Swapping side chains on a minibinder for an archaeal kinase

The target is an archaeal GTP-dependent dephospho-CoA kinase: MHVLPDKLRDLLKTPVGTLVDEKGLIKILRNKKKIISIGDQVTYTILKNEIEPSFCVVDFKTKRGACPKEIVDVLKSFGKKSVVVENPAGTLSDDLFNTIKLAVDSLDVGSLRIEVVGEEDLASLPAIFFAPPDATIIYGLPNKGVLVVKPTKDMKEKVKEVLDEM

The starting design is a 63-residue minibinder: QSLLRYSSEYIEKSLPLSREDGAKIAEIIIDLKGKLYEMGVPPKKAREISFEAWLELVKEIQQ

Predicted structure:
């Protein structure tokens, strides 16, 4: 039994933010300027509602495999800049971790699409840890909705404990 | 090995640091990563480039 998998599982399962549906998400984001979106579906949803993230992290996958063409087309339409980063399943690679830090360091430039070859679900950890206090991080929970996360000092401390153990 | 050490410590040690300098460095590295992919470098091979190597490339560009 790995302590890291249990701790990470607990962090990802507990309500670390506000769980909302699409209507609630759009209402919350209407007055937000620094949005970080992690996941294909949530990013598709905000783009279809004319809300752009500063950067997104996507992997072009669903639980059944390939992402629908409409979602891919909308996601690829976003981003004056894009990068492609490999992140093997169940990992948080140095390249993905550092790419997210770079994206946060240049957050005001905006319009960046980070494409992940592999799995992107651990990208929320560096996103929350590095984000400025006025940023909003969003990611989807399948069949439950969208988590809206404020990168508070308390949340960053919890994420730091997970990152330090990885 | 700490992931935090690679991203923060190398920037602080290698280049003069301000928030504007950090943002400029980040933008340059993002542009370079995008260009490598456009040139056909596979992401698996691009992942082998260390963060320190990216910072060294920035130093060469700024000369």
């Amino acid at each position: 039994m790995h302590v890291l998998p249990d701790k990470l599982r607990d962090l990802l399962k507990t309500p670390v933010g506000t769980l909302v549906d699409e209507k609630g998400l759009i209402k919350i984001l209407r007055n937000k300027k620094k949005i970080i979106s992690i996941g294909d579906q949530v990013t598709y949803t905000i783009l279809k509602n004319e809300i752009e993230p500063s950067f997104c992290v996507v992997d072009f996958k669903t639980k059944r495999g390939a992402c629908p063409k409409e979602i891919v087309d909308v996601l690829k339409s976003f981003g004056k800049k894009s990068v492609v980063v490999e992140n093997p399943a169940g990992t948080l690679s140095d390249d993905l971790f550092n790419t997210i830090k770079l994206a946060v360091d240049s957050l005001d430039v905006g319009s960046l699409r980070i494409e992940v070859v592999g799995e992107e679900d651990l990208a929320s950890l560096p996103a929350i840890f590095f984000a400025p206090p006025d940023a909003t991080i969003i990611y989807g929970l399948p069949n439950k909705g969208v988590l809206v996360v404020k990168p508070t000092k308390d949340m960053k401390e919890k994420v730091k404990e997970v990152l330090d153990e990885m | 090995q700490s992931l935090l050490r690679y991203s923060s410590e190398y920037i602080e040690k290698s280049l003069p640091l301000s928030r504007e300098d950090g943002a400029k460095i980040a933008e340059i590295i993002i542009d370079l990563k995008g260009k490598l992919y456009e040139m056909g470098v596979p992401p698996k091979k691009a992942r082998e480039i260390s963060f320190e190597a990216w910072l060294e490339l920035v130093k060469e560009i700024q000369q």

Every structure and outcome here comes from computation, not from an assay.

The binder's second helix lays A26, I29 and I30 against target L102 and Y37 against target V84. Its E27 and D31 form salt bridges with target K81, as K33 does with target D95. From the third helix, R47 pairs with target E86 and F51 touches target N98 and L102. Each mutant is compared with the parent, the best design so far, and all swaps are in the binder.

What happens with D31E and R47E, when D31 pairs with target K81, and R47 pairs with target E86 beside P88 and D95?

Prediction: Binding is much weaker, and the mutant cannot be placed reliably. Glutamate facing the target's acidic E86 and D95 may be repelled, though the longer acid at 31 could contribute.

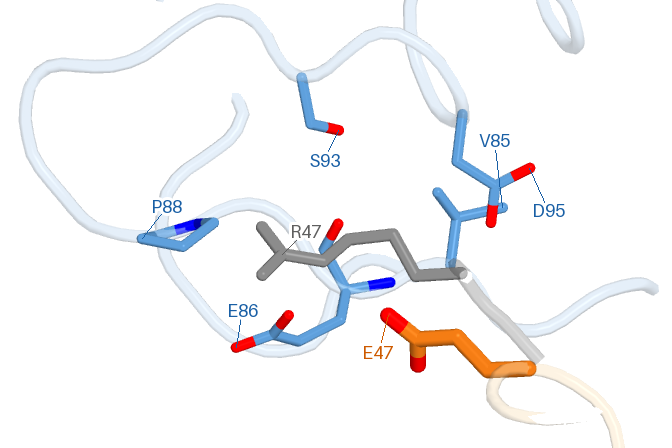
R47E near target E86, P88 and D95, with the old side chain gray, the new one orange and target residues blue. Only one of the repeated predictions is pictured each time, with dashes for its possible hydrogen bonds; the discussion ignores those that don't recur across predictions.

On the first helix, L4 grazes target K160 and D164, and S7 grazes target F97 and F130. What do L4N and S7W do?

Prediction: The pair is harmless, and the parent stays. W7 rests on target F97, while N4 only brushes target D164. Position 7 seems to have room for a ring, although a gain and a loss could be cancelling.

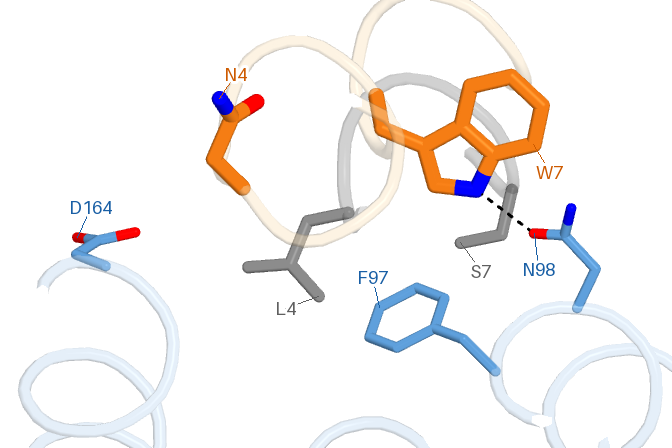
S7W and L4N with target F97, N98 and D164.

How do E27R and R47T fare, given that E27 touches target V109 and pairs with K81, while R47 pairs with target E86?

Prediction: Affinity is far lower, with no dependable pose. Neither new residue can keep the old salt bridge, and R27 would plausibly repel target K81.

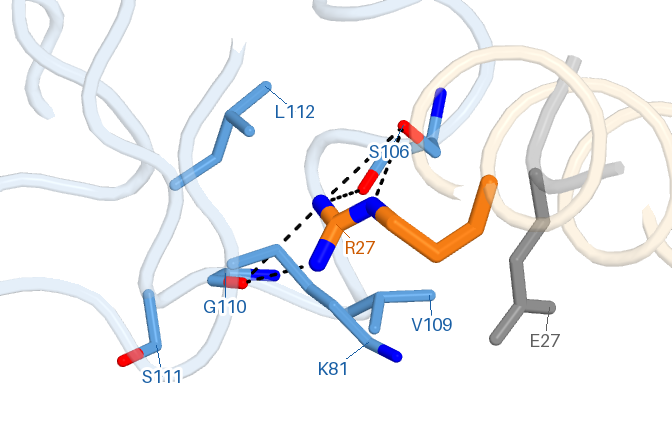
E27R near target K81, S106 and V109.

S7 lies lightly against target F97 and F130, and I11 just reaches target K101. What follows from S7D and I11Q?

Prediction: The effect is strongly negative, and the binder's position becomes uncertain. An acid and an amide are probably poor company for the target's phenylalanines.

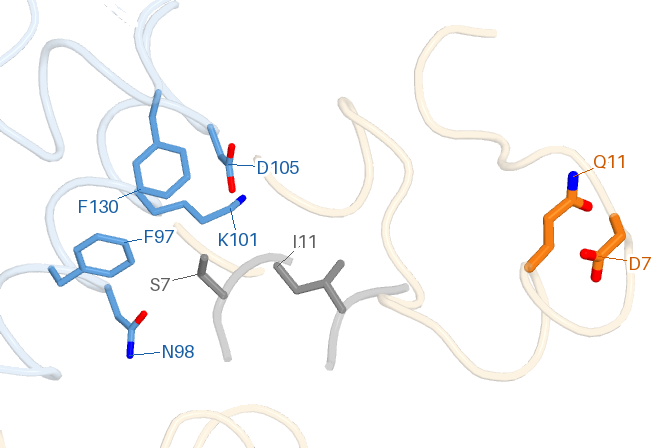
S7D and I11Q near target F97, K101 and F130.

Y6 has no lasting target contact, while K33 touches target V83 and T99 and pairs with D95. What about Y6R and K33R?

Prediction: The mutant binds far better and becomes the parent. R6 forms a salt bridge with target D94. R33 keeps target V83 and D95 and adds a hydrogen bond to the V84 backbone. Binder L3, L4 and S7 settle against target L92, L163 and F97 respectively, although R47 loses target E86. Both arginines seem suited to this acidic stretch, and neither can be credited alone.

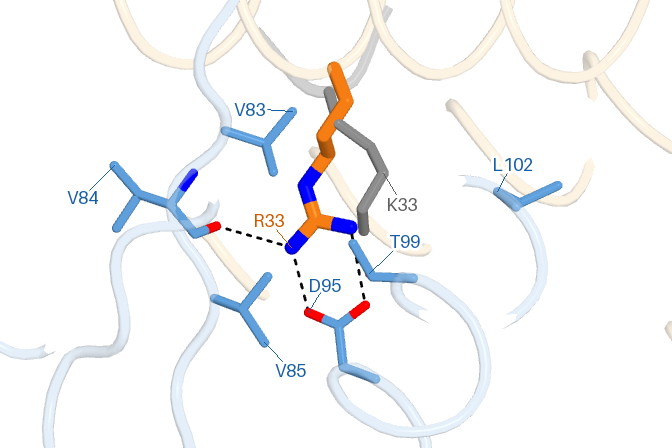
K33R with target V83, V84 and D95.

With those arginines in place, S2 touches target D164 and Y37 covers target V84. Do S2I and Y37M change much?

Prediction: Binding is far weaker, and no trustworthy pose emerges. Isoleucine may suit the acidic neighbor poorly, or methionine may cover the valine less well than a ring.

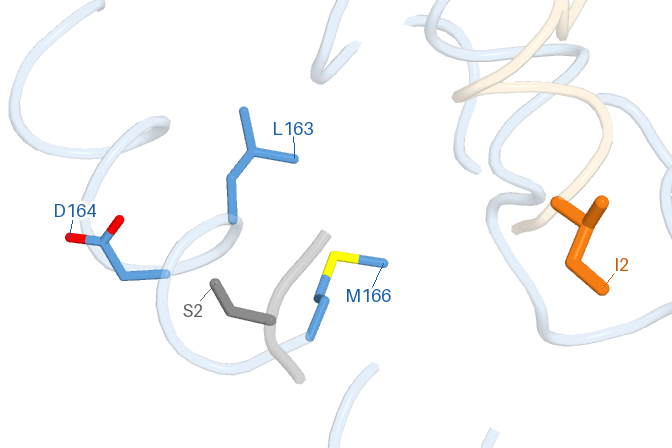
S2I near target L163, D164 and M166.

S7 now touches target F97 and hydrogen-bonds to N98, while E27 still pairs with target K81. What is the effect of S7D with E27N?

Prediction: The pair is very harmful. D7 makes no lasting contact, and binder L3 and L4 lose contacts with target L92, D94 and F97. N27 keeps target V109 but offers K81 a hydrogen bond in place of a salt bridge. An acid near target F97 and D94 likely unsettles the first helix.

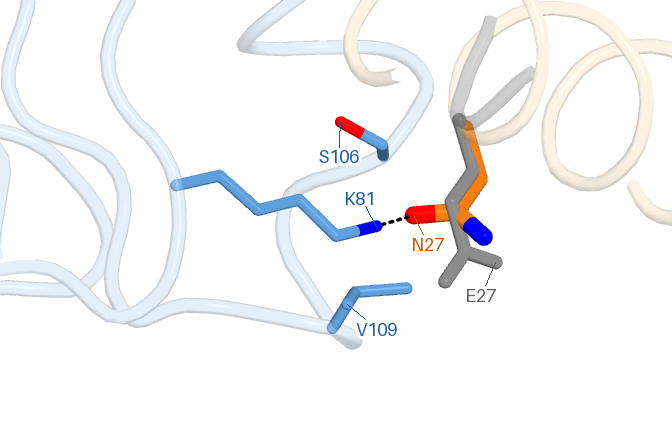
E27N with target K81, S106 and V109.

I11 sits against target F130, and A26 against target L102 and D105. How does the design respond to I11F and A26Y?

Prediction: It binds much worse and cannot be placed with confidence. Either ring may be too bulky for a spot where the surfaces already meet.

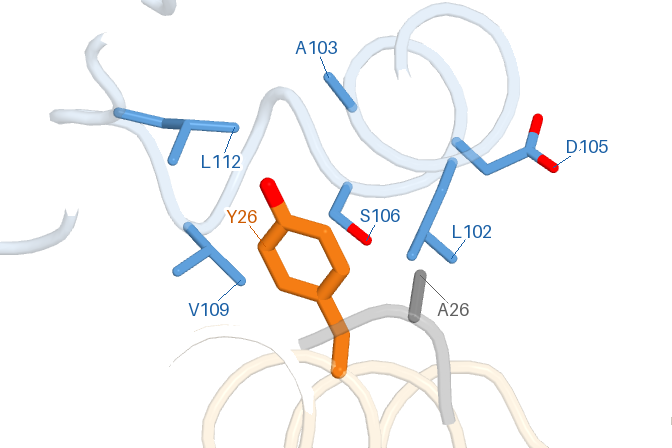
A26Y near target L102, D105 and S106.

What comes of Y37E and R47T, with Y37 on target V84 and R47 touching target D95?

Prediction: Affinity is much lower, and the pose is unreliable. Glutamate is probably a poor cover for valine, and the pair makes the binder more negative near target E86 and D95.

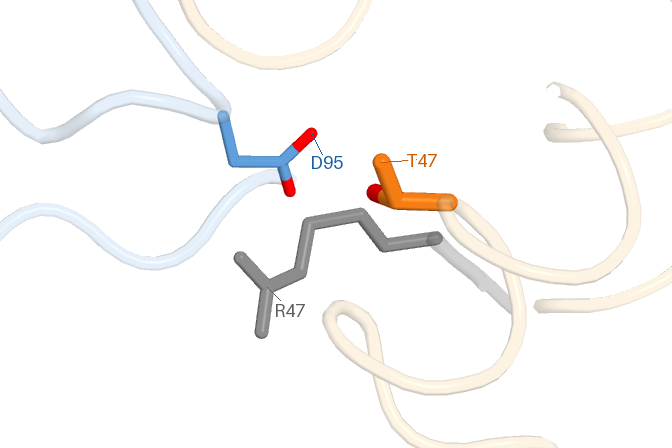
R47T near target D95.

Y10 lies against target N98, and G22 skims target D105. Where do Y10F and G22R lead?

Prediction: The effect is positive, and both swaps are carried forward. F10 touches target N98, K101 and L102, perhaps fitting more closely without the hydroxyl. R22 forms a salt bridge with target D105, despite the like charge of K101 nearby. Binder E27 also gains a hydrogen bond to target S106.

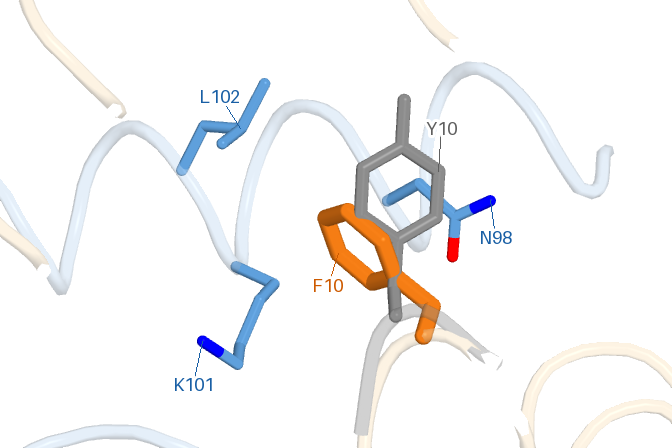
Y10F with target N98, K101 and L102.

I11 now meets target F97 and F130, while A46 makes no regular contact. What do I11L and A46Q bring?

Prediction: Binding is stronger, making this the new parent. L11 keeps both phenylalanines and adds target K101, which loses its hydrogen bond to binder S14. Q46 only grazes target V84. Leucine's shape may fit this patch better, though its effect is not isolated.

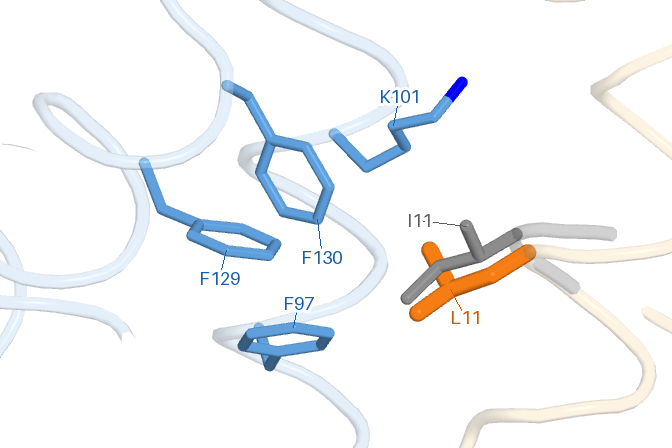
I11L with target F97, K101 and F130.

P43 touches target E86, and R47 again pairs with E86 while touching D95. What happens with P43L and R47A?

Prediction: Affinity is about unchanged, so the parent stays. L43 spreads across target V84, E86 and V117, while A47 keeps D95 but gives up the salt bridge. That bridge appears dispensable here, possibly because the leucine compensates.

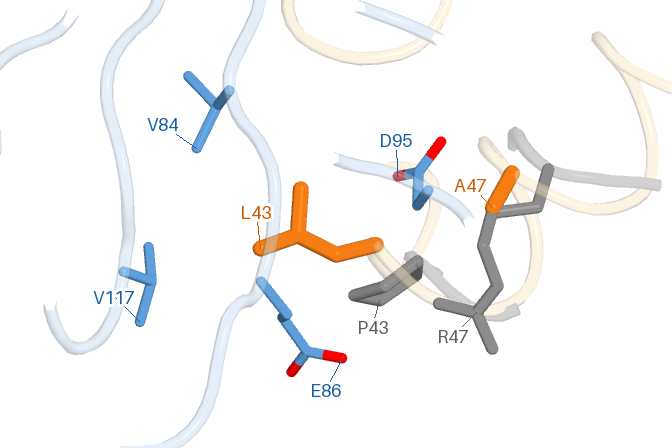
P43L and R47A with target V84, E86, D95 and V117.

M39 has no lasting target contact, and W54 just brushes target L102. Do M39K and W54F matter?

Prediction: The mutant binds worse. Neither new residue holds on to the target, and binder L11 loses target F97, although L3 and R6 reach target M166. The contacts give no clear cause; the old residues may support the binder's own fold.

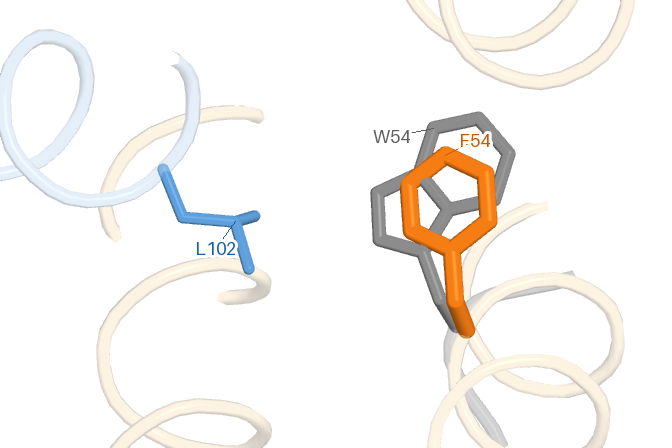
W54F near target L102.

S2 touches target D164, and R33 engages target V83, the V84 backbone and D95. How do S2H and R33N fare?

Prediction: Binding is much weaker. The new histidine hydrogen-bonds to the backbone of target D164 and touches E165, but N33 merely grazes target V83. Asparagine is likely too short to span V84 and D95, and a new salt bridge from binder R47 to D95 does not rescue the mutant.

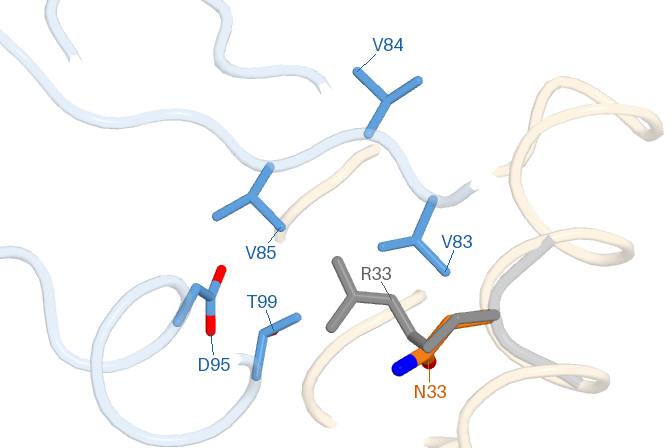
R33N near target V83, V84 and D95.

A23 skims target D105 and S106, and Y37 rests on target V84. What is the result of A23K and Y37I?

Prediction: The pair is harmful. K23 makes only glancing contacts, extending to target D108 and V109, while I37 touches target V83 and V84. Binder S7 loses its hydrogen bond to target N98, but the neutral P43L and R47A mutant lost that too, so the cause is unclear.

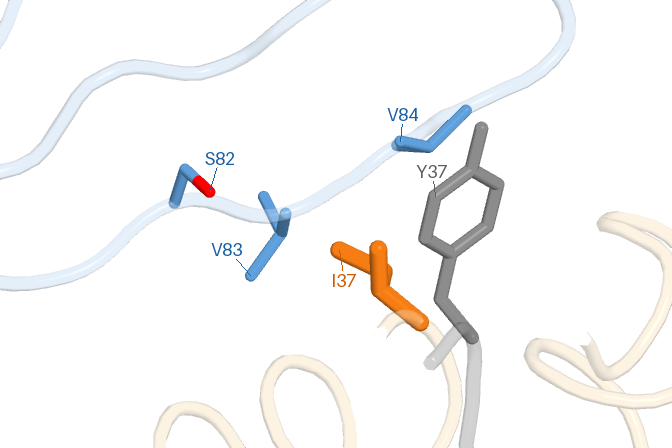
Y37I with target S82, V83 and V84.

What about A23N and G34I, where A23 lies near target D105 and S106 and G34 grazes target S82 and V83?

Prediction: Affinity is lower. N23 hydrogen-bonds to the backbone of target D105, and I34 presses on target K81, S82 and V83. Binder D31 gains a salt bridge with K81, but I30 and the E27 backbone lose their contacts with it. The added bulk may nudge the second helix out of place.

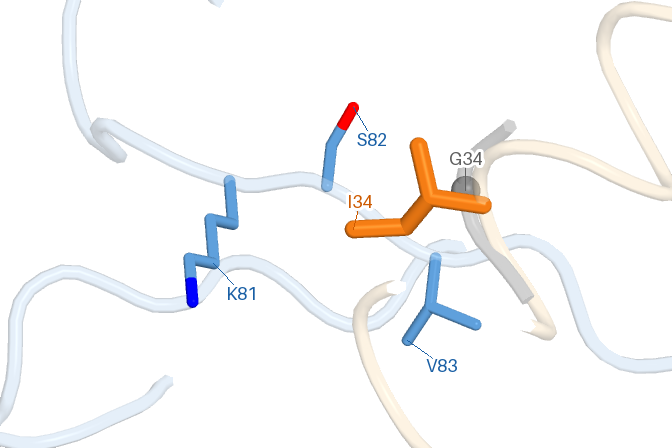
G34I with target K81, S82 and V83.

S2 sits by target D164, and R6 pairs with target D94. What do S2E and R6L do?

Prediction: The effect is strongly negative. E2 only brushes target H2, L6 scarcely reaches target D94, and binder E27 loses target S106. The lost salt bridge and an added acid near target D164 are both plausible causes.

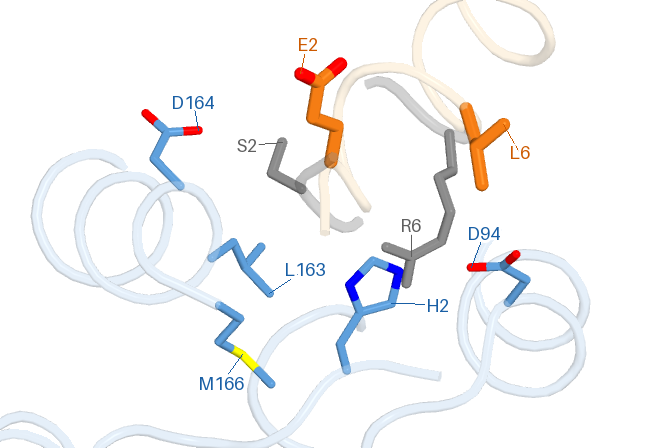
R6L and S2E near target H2, D94 and D164.

L11 touches target F97, K101 and F130, while R47 pairs with target E86 and touches D95. How do L11Y and R47L turn out?

Prediction: The mutant binds far worse. Y11 keeps only target F130, L47 keeps only target D95, and binder L4 loses target D164. Since alanine at 47 was tolerated alongside P43L, an oversized ring at 11 is the likelier cause.

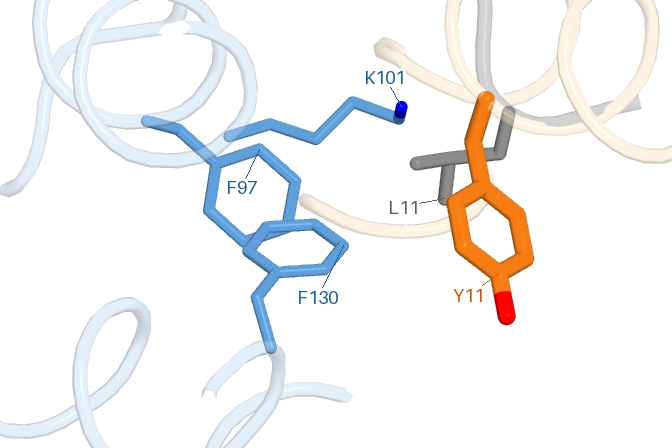
L11Y near target F97, K101 and F130.

The best design carries Y6R, Y10F, I11L, G22R, K33R and A46Q, and is predicted to bind far better than the start: QSLLRRSSEFLEKSLPLSREDRAKIAEIIIDLRGKLYEMGVPPKKQREISFEAWLELVKEIQQ

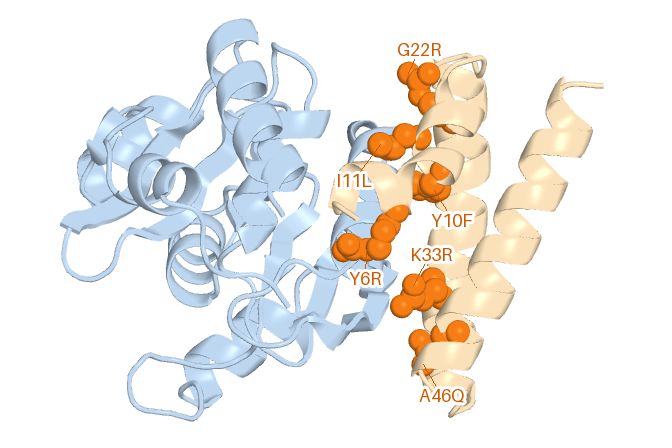
The final complex, with the target pale blue, the binder pale orange and the side chains changed from the start as orange spheres.

The predictions favor a nonpolar center ringed by complementary charges, though paired swaps leave individual contributions uncertain. Binder L3, L4 and L11 cover the patch around target F97, while F10, A26, I29 and I30 gather on target L102, and Y37 covers target V84. Around them, arginines at binder positions 6, 22 and 33 meet target D94, D105 and D95, and glutamate at 27 meets target K81 and S106. R47 pairs with target E86 but appears replaceable when position 43 is leucine.

The predictions also favor keeping binder S2, M39 and W54, and small residues at 23, 26 and 34. They weigh against aspartate at 7, an aromatic ring or glutamine at 11, replacing Y37, and removing the charge at 6, 27 or 33.